Scientist: The target here is an EfeO-type cupredoxin-like domain protein from Candidatus Paracaedibacteraceae, with this sequence: MMKLKLHYLILGILISTNSVLASTIHVTNHNKKPINIKIVAKEDKNAVTKMEIPAQQESTFTVDSEHLNGKSIYSIKGDTNPFTMGGKCEDLNVEKNYNVTFKNDKVGTSCVAELIK
The starting binder, a 75-residue minibinder and our first working design, is: DEEIYTEEELRNLFLDYLENLRENNPEFTDELEQRLEEKYDELAKNMEIATESQARKMREEFMKVIREYAAEQQQ

Backbone model:
């Protein structure tokens, strides 16, 4: 009897956490140095998610509206070095999926985002 | 919160900055590099640690050096 009640509670908790919109972003770091990434909600600069991608590597992230304090529009910024210029991709939507690339340029890194249909 | 760099870490970041400039800018010269190194030594004098904000302020000074150098080359 007690085992069945515990199972139902665990399952119910898991189901309730998946009710939000989420975007998948595939982020590629083409720089020779690790890149520090910030994902920031457009309407709430305090809604920030941070991560690091090693040099010449890629990673897949899920960005959902809960990470954005209920907002839907965000930017992604990448910076390899405080002395260089960082790259920024703006106006990404939590309802869409993107390939995001940070690549080396003349004075730092640049960001390109391509929608995945 | 804000990243903090030791003197060694900050200098390594500066050396990486110079390497990136040289690799990606064919107009980068040994003279410009020397001017940036001199500016770094001036700004980092007596600095045991630096915050990320302080490093970004140093970047503004490096950009001034680059702009001044570029203006001299146009004359």
């Amino acid at each position: 009897m007690m085992k069945l009640k515990l199972h139902y509670l665990i399952l119910g908790i898991l189901i309730s956490t998946n009710s939000v919109l989420a975007s998948t972003i595939h982020v590629t770091n083409h720089n020779k140095k690790p890149i520090n990434i910030k994902i920031v909600a457009k309407e709430d600069k305090n809604a920030v998610t941070k991560m690091e991608i090693p040099a010449q590597q890629e990673s897949t992230f899920t960005v959902d509206s809960e990470h954005l304090n209920g907002k839907s529009i965000y930017s992604i910024k990448g910076d390899t070095n405080p002395f260089t210029m960082g790259g920024k991709c703006e106006d990404l939507n939590v309802e869409k999926n993107y390939n995001v690339t940070f690549k080396n340029d003349k004075v730092g890194t640049s960001c390109v985002a391509e929608l995945i249909k | 919160d804000e990243e903090i760099y030791t003197e060694e870490e900050l200098r390594n970041l500066f050396l990486d900055y110079l390497e990136n400039l040289r690799e990606n800018n064919p107009e980068f010269t040994d003279e410009l590099e020397q001017r940036l190194e001199e500016k770094y030594d001036e700004l980092a004098k007596n600095m045991e640690i630096a915050t990320e904000s302080q490093a970004r302020k140093m970047r503004e000074e490096f950009m001034k050096v680059i702009r001044e150098y570029a203006a001299e080359q146009q004359q």
Which part of the target does it cover?

Colleague: Mostly two target loops, one running from Asn81 to Met85 and the other from Asp105 to Gly108, with Lys32 and Lys33 nearby and strand residues Lys38, Lys50, Asp79 and Asn104 around them. The binder's helices 1 and 3 face this surface, and many of their side chains gather around the target's Phe83. The structures are models, and every effect we discuss rests on an interface score computed by a structure prediction model, not on a measurement.

Scientist: Take Leu21→Val in helix 1 with Arg59→His in helix 3. How does that variant do?

Colleague: It is a poorer predicted binder, so the working design stays. Leu21 lightly touches the target's Lys106 and Val107, and Val21 loses that. Arg59 lies against Phe83 and Met85 while its side chain hydrogen-bonds to the backbone of Thr84. His59 still covers Phe83 and Met85 but bonds to the backbone of Phe83 instead. The shorter Val21 may simply not reach, though the pair can't be separated.

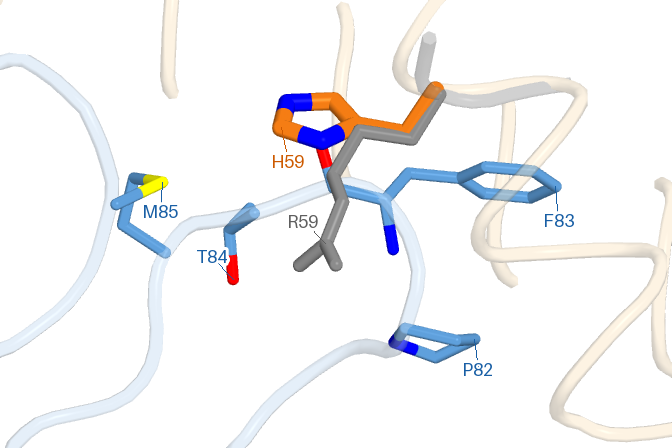
Arg59→His, with the old side chain in gray, the new one in orange and target residues Pro82, Phe83, Thr84 and Met85 in blue. Throughout, dashed lines are the polar contacts of just the one model drawn; a bond that most other predictions lack is treated as absent in the text.

Scientist: Next, two neighbours on helix 1: Phe14→Val and Asp16→Ser.

Colleague: This variant scores far below the working design, which is kept. Phe14 rests on the target's Phe83, and Asp16 forms a salt bridge with Lys33. With both replaced, the model no longer places the binder with confidence, so there are no new contacts to read. Val is smaller than Phe and not aromatic, and Ser has no charge to offer a lysine; either loss could contribute.

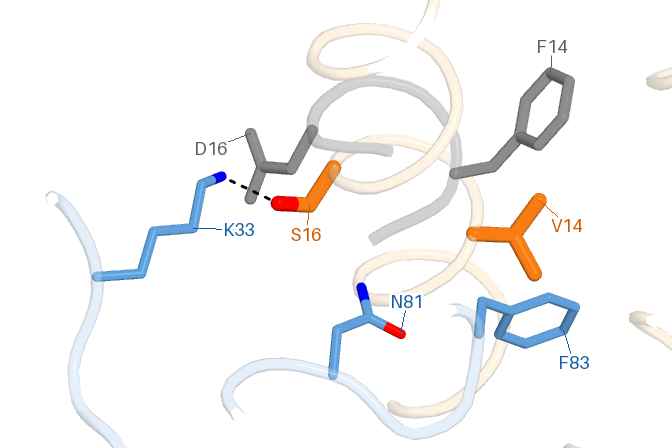
Phe14→Val and Asp16→Ser, with target residues Lys33, Asn81 and Phe83.

Scientist: What about Asp1→Glu at the N-terminus together with Phe62→Met in helix 3?

Colleague: That one scores level with the working design, so nothing is carried forward. Residue 1 grazes Lys50 either way, as expected when one acid replaces another. Phe62 packs against the target's Phe83, while Met62 has no lasting contact. Tyr40 moves onto Phe83 in this model, which perhaps makes up for some of the loss.

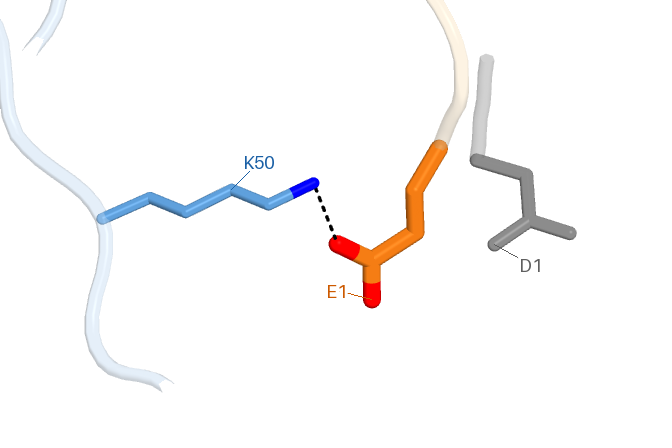
Asp1→Glu, near target residue Lys50.

Scientist: Then Glu7→Ala in helix 1 and Arg56→Lys in helix 3?

Colleague: No real change is predicted, and the working design stands. Residue 7 has no steady contact with the target before or after. Arg56 has a salt bridge with Asp79, whereas Lys56 only brushes Asp79 and Pro82. The positive charge is still there, which may be why the swap costs so little.

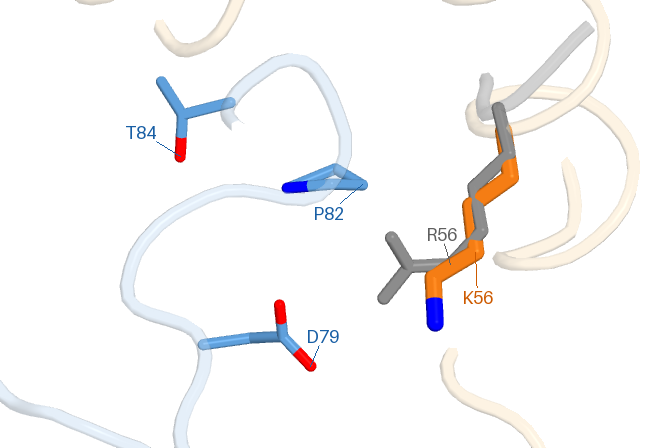
Arg56→Lys, with target residues Asp79, Pro82 and Thr84.

Scientist: Asp1→Glu again, now with Tyr40→Ile in helix 2?

Colleague: The variant is expected to be a much weaker binder, and it is set aside. Its position on the target can't be modelled confidently. Asp1→Glu was harmless beside Phe62→Met, so suspicion falls on Tyr40→Ile, without proof. Yet Tyr40 only skims Phe83 in the working design, so the contacts don't account for so large a drop.

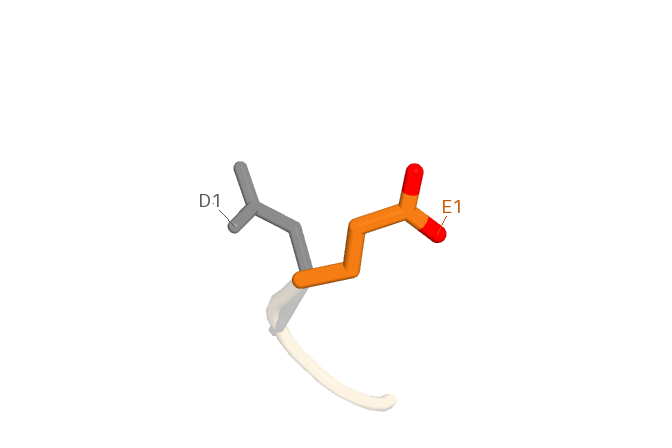
Asp1→Glu, with the variant laid onto the earlier design's pose and no target residue close enough to be drawn.

Scientist: Back to helix 1, with Leu13→Ile and Phe14→Arg.

Colleague: It falls far below the working design, which remains in place. Leu13 sits over Asn81, Pro82 and Phe83, and its backbone hydrogen-bonds to Asn81; Phe14 is against Phe83. The variant has no reliable placement on the target. A charged Arg is a poor substitute for an aromatic ring beside Phe83, which may matter more than the mild Leu-to-Ile change.

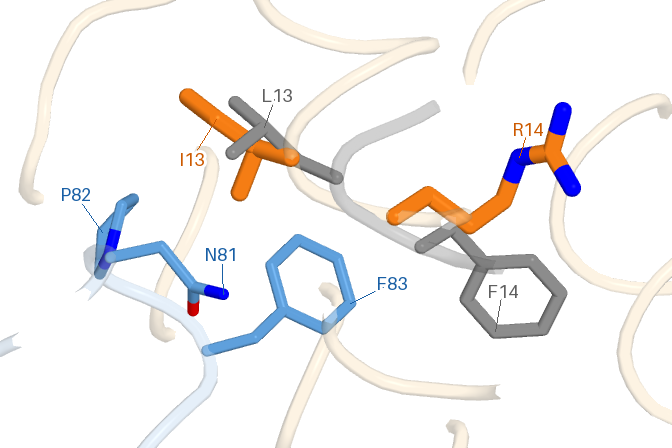
Leu13→Ile and Phe14→Arg, with target residues Asn81, Pro82 and Phe83.

Scientist: How about Leu10→Phe in helix 1 with Arg59→Lys in helix 3?

Colleague: A poorer predicted binder, so it goes no further. Phe10 covers the target's Phe83 just as Leu10 does. Lys59 keeps Arg59's contacts with Phe83 and Met85 and its bond to the backbone of Thr84. Asp16 no longer lies against Lys33, but otherwise the contacts don't explain the lower score.

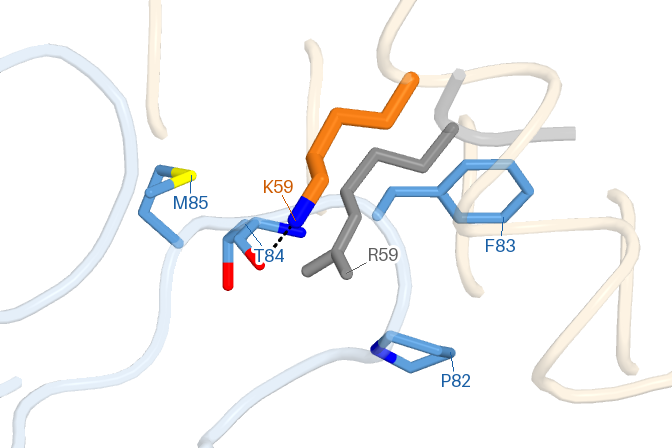
Arg59→Lys, with target residues Pro82, Phe83, Thr84 and Met85.

Scientist: Now Tyr17→Phe and Asn20→Phe, both in helix 1.

Colleague: This variant scores above the working design and replaces it, so both mutations are carried forward. Position 17 holds onto Phe83 and Thr84 with or without the hydroxyl. Asn20 makes a single hydrogen bond to Asn104, while Phe20 spreads over Thr84, Asn104, Lys106, Val107 and Gly108. The larger nonpolar surface at position 20 is a likely source of the gain, though the two mutations arrive together.

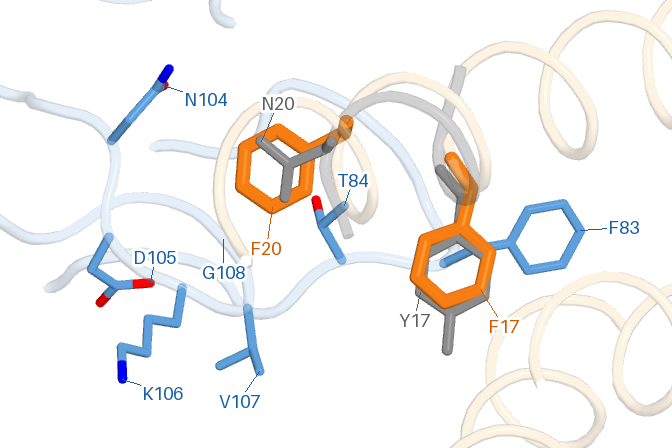
Tyr17→Phe and Asn20→Phe, with target residues Phe83, Thr84, Asn104, Asp105, Lys106, Val107 and Gly108.

Scientist: On that new working design, what do Thr29→Ser in a loop and Gln34→Arg in helix 2 do?

Colleague: Very little: the prediction is about even, and the working design is unchanged. Neither residue has steady contact with the target before or after, so a flat result is unsurprising.

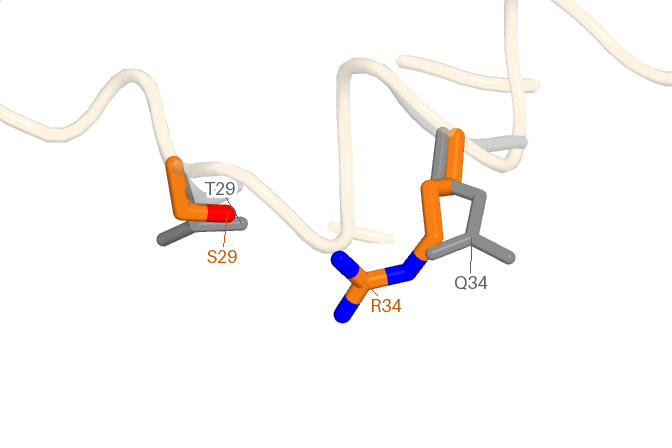
Thr29→Ser and Gln34→Arg, with no target residue close enough to be drawn.

Scientist: Arg56→Lys returns, this time with Glu60→Asp, also in helix 3.

Colleague: Here the variant is a better predicted binder and becomes the working design, with Lys56 and Asp60 added. Arg56 now has a salt bridge with Asp79, packing on Pro82 and side-chain bonds to the backbone of Pro82 and Thr84. Lys56 keeps only the salt bridge. Residue 60 doesn't touch the target, and Glu52 gains a salt bridge with Lys38. That new charge pairing may help, but fewer contacts at position 56 don't obviously explain a gain.

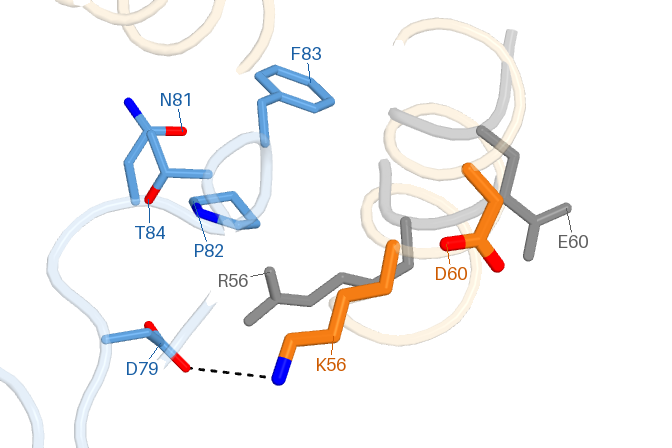
Arg56→Lys and Glu60→Asp, with target residues Asp79, Asn81, Pro82, Phe83 and Thr84.

Scientist: Leu13→Val in helix 1 with Arg59→Lys in helix 3?

Colleague: That variant is expected to be a weaker binder, and the working design holds. Both new residues keep the listed contacts of the old: position 13 with Asn81, Pro82 and Phe83, position 59 with Phe83 and Met85. What disappears is Ala55's packing on Pro82 and Phe83. Val is smaller than Leu, so the packing here may be looser.

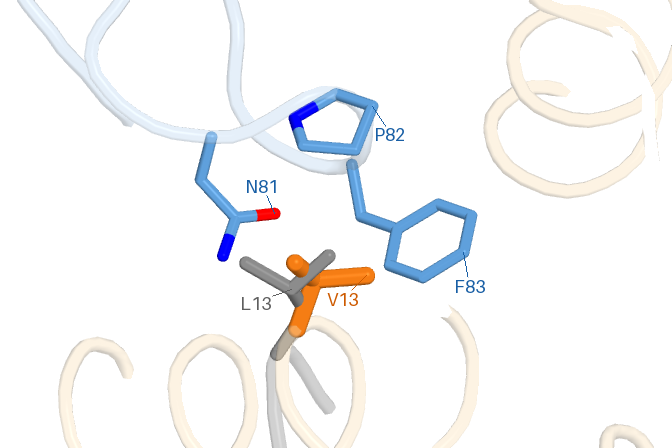
Leu13→Val, with target residues Asn81, Pro82 and Phe83.

Scientist: And Leu13→Asp, paired with Asn25→Asp in the loop after helix 1?

Colleague: It scores below the working design and is dropped. Asp13 stays near Pro82 and Phe83 and keeps the backbone bond to Asn81, but Ala55 again loses its packing there. Asn25 bonds to the backbone of Lys106; Asp25 trades that for a salt bridge with the same lysine. The acid at 25 suits Lys106, so the likelier problem is a charge at 13, among nonpolar neighbours.

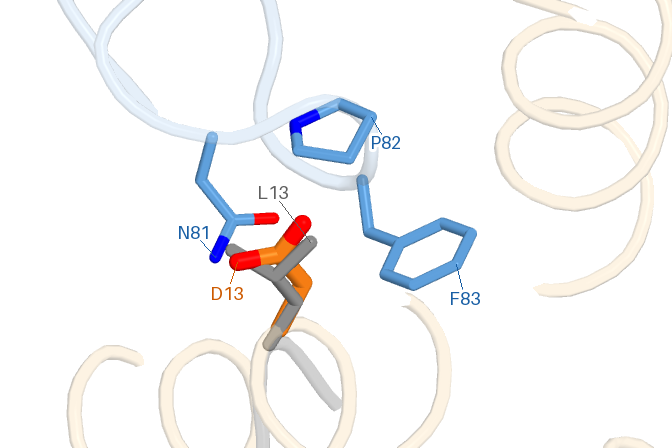
Leu13→Asp, with target residues Asn81, Pro82 and Phe83.

Scientist: Phe17→Trp in helix 1 and Arg59→Ser in helix 3?

Colleague: Much poorer, by prediction, so the working design stays. Trp17 still covers Phe83 and Thr84, and adds a bond to the backbone of Phe83. Ser59 keeps Phe83 but loses Met85, and Met63 lets go of Met85 too. Ser is much smaller than Arg, which fits the lost reach, but the bulkier Trp could also be at fault.

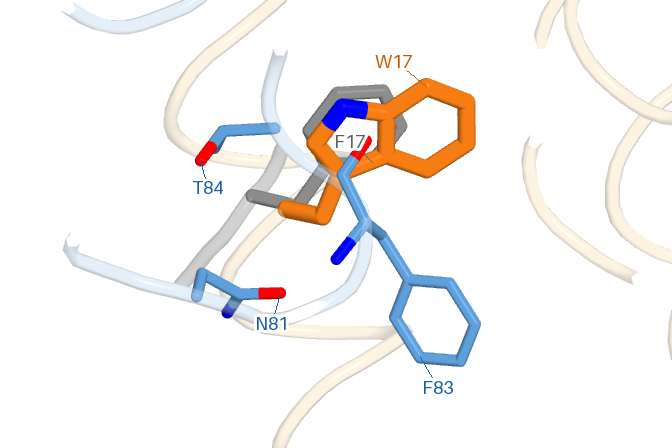
Phe17→Trp, with target residues Asn81, Phe83 and Thr84.

Scientist: Staying in helix 3, Glu52→Met with Arg59→Val?

Colleague: This is another variant far below the working design, and it isn't kept. Glu52 has a salt bridge with Lys38, though it also sits near the like-charged Asp79; Met52 packs on Pro82 instead. Val59 touches Phe83 but not Met85. Asn25 also loses its contacts with Lys106, at the far side of the site. Val is shorter than Arg and uncharged, which may weaken this edge, but the mutations aren't isolated.

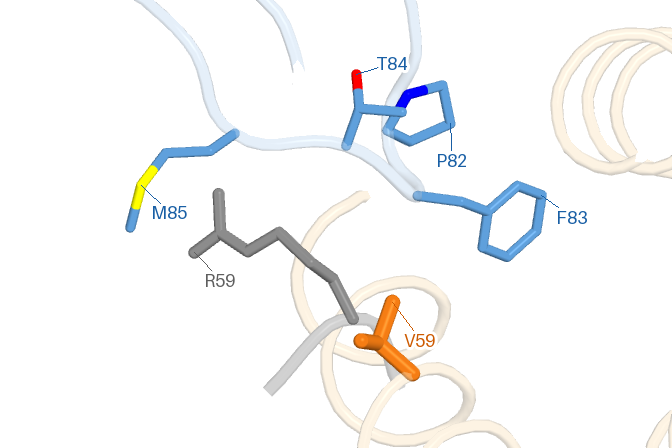
Arg59→Val, with target residues Pro82, Phe83, Thr84 and Met85.

Scientist: Asp1→Asn at the N-terminus and Glu27→Asp in the loop after helix 1?

Colleague: They leave the prediction about where it was, and the working design stands. Asp1's backbone bond to Lys50 fades to a light touch, and Glu27's salt bridge with Lys106 is gone in Asp27, perhaps because Asp is shorter. Neither contact seems to carry much weight.

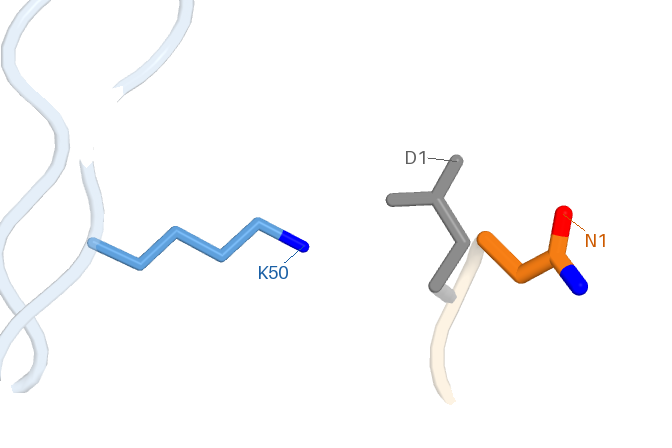
Asp1→Asn, near target residue Lys50.

Scientist: Glu8→Asp and Phe20→His, both in helix 1?

Colleague: The variant scores on a par with the working design, which is retained. Residue 8 never meets the target. Phe20 packs on Thr84, Lys106, Val107 and Gly108; His20 keeps the last two and hydrogen-bonds to the backbone of Asp105 and Gly108. His is both aromatic and polar, so the new bonds may offset the lost packing.

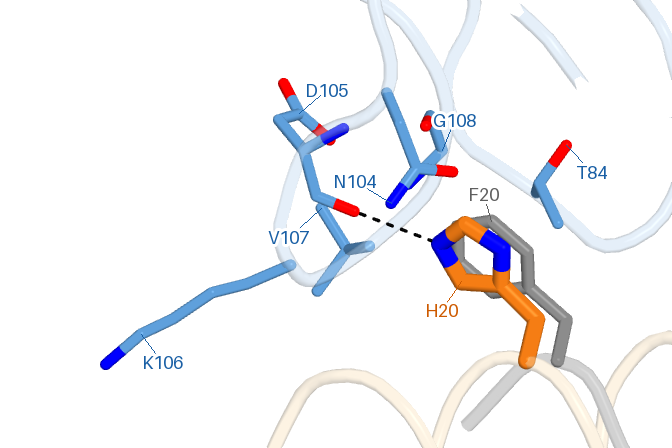
Phe20→His, with target residues Thr84, Asn104, Asp105, Lys106, Val107 and Gly108.

Scientist: Leu13→Phe with Phe20→Met, again in helix 1?

Colleague: Roughly equal in the prediction, so no replacement. Phe13 keeps Leu13's contacts and adds packing on Asn81. Met20 holds only Thr84 and Val107, while Asn24 picks up contacts with Asp105 and Lys106. Both new side chains are large and nonpolar, which may be why this surface accepts them.

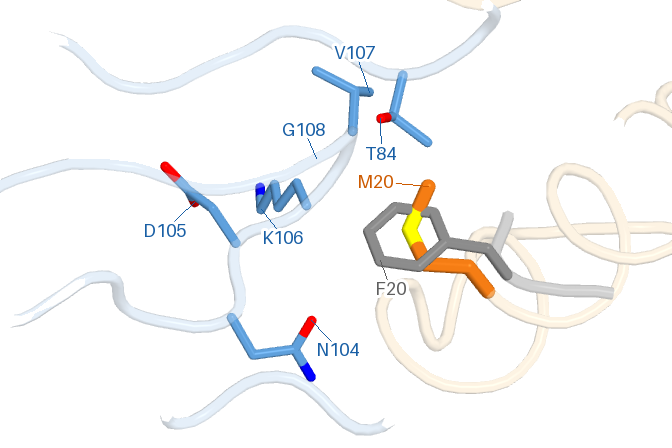
Phe20→Met, with target residues Thr84, Asn104, Asp105, Lys106, Val107 and Gly108.

Scientist: Phe17→Thr in helix 1 and Glu52→Phe in helix 3?

Colleague: No clear difference, and the working design remains. Thr17 gives up Thr84 but still packs on Phe83 and hydrogen-bonds to Asn81. Phe52 swaps the Lys38 salt bridge for packing on Asp79 and Pro82. An aromatic ring can suit a proline, which may cover the lost charge pairing.

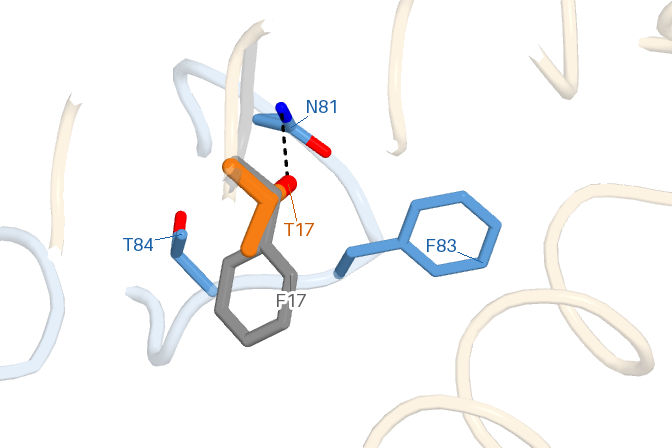
Phe17→Thr, with target residues Asn81, Phe83 and Thr84.

Scientist: Tyr5→Ile in strand 1 with Ala55→Leu in helix 3?

Colleague: It is a poorer predicted binder, so the working design is unchanged. Tyr5 packs on Pro82, and Ile5 has no steady contact. Leu55 keeps Ala55's contacts with Pro82 and Phe83, but Lys56 loses its salt bridge with Asp79. Losing the aromatic ring beside Pro82 may hurt, as may the extra bulk at 55.

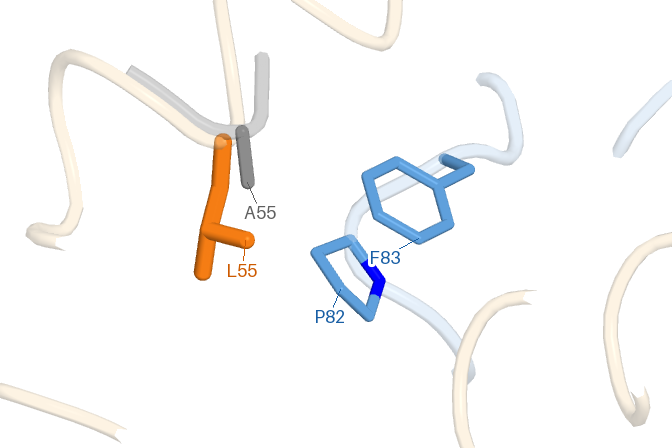
Ala55→Leu, with target residues Pro82 and Phe83.

Scientist: Where does that leave the overall best?

Colleague: It is the starting binder plus Tyr17→Phe, Asn20→Phe, Arg56→Lys and Glu60→Asp, and it is a far better predicted binder than the start. Its sequence is: DEEIYTEEELRNLFLDFLEFLRENNPEFTDELEQRLEEKYDELAKNMEIATESQAKKMRDEFMKVIREYAAEQQQ

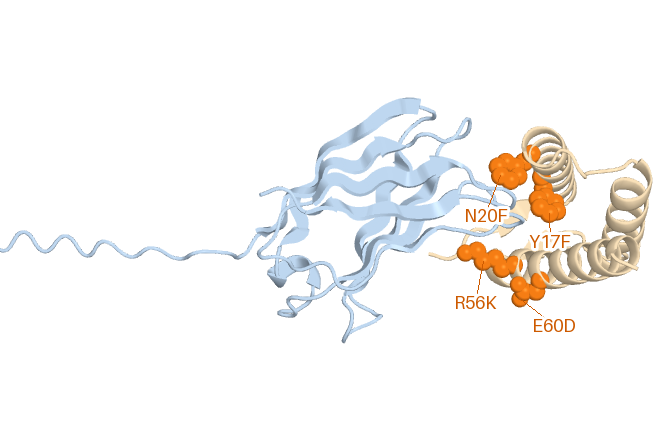
The whole final complex, with the target in pale blue, the binder in pale orange and the side chains that differ from the start as orange spheres.

Scientist: So what does this target want from a binder?

Colleague: The predictions favor a nonpolar cluster around the target's Phe83 and Pro82, built from Leu10, Leu13, Phe14, Phe17, Ala55, Met58 and Phe62. Position 14 looks least forgiving: both variants that replace Phe lose a confident placement, though each carries a second mutation. At 13, Leu or Phe is favored, while Val, Ile and Asp appear only in variants that score lower. Position 17 accepts Phe or Thr; Trp is doubtful.

Scientist: And around that cluster?

Colleague: Position 20 favors a side chain that covers the loop near Val107, with Phe, Met and His scoring alike. At 56, a positive charge facing Asp79 suits the site. Keep Arg59: His, Lys, Ser and Val all come with lower scores, though never alone. Tyr5 and Tyr40 are also best left in place, with the same caution. Acids can pair with the target's lysines, as Glu52 does with Lys38, but those pairings look replaceable. The main things to avoid are charge or lost bulk at 13 and 14, and trimming position 59.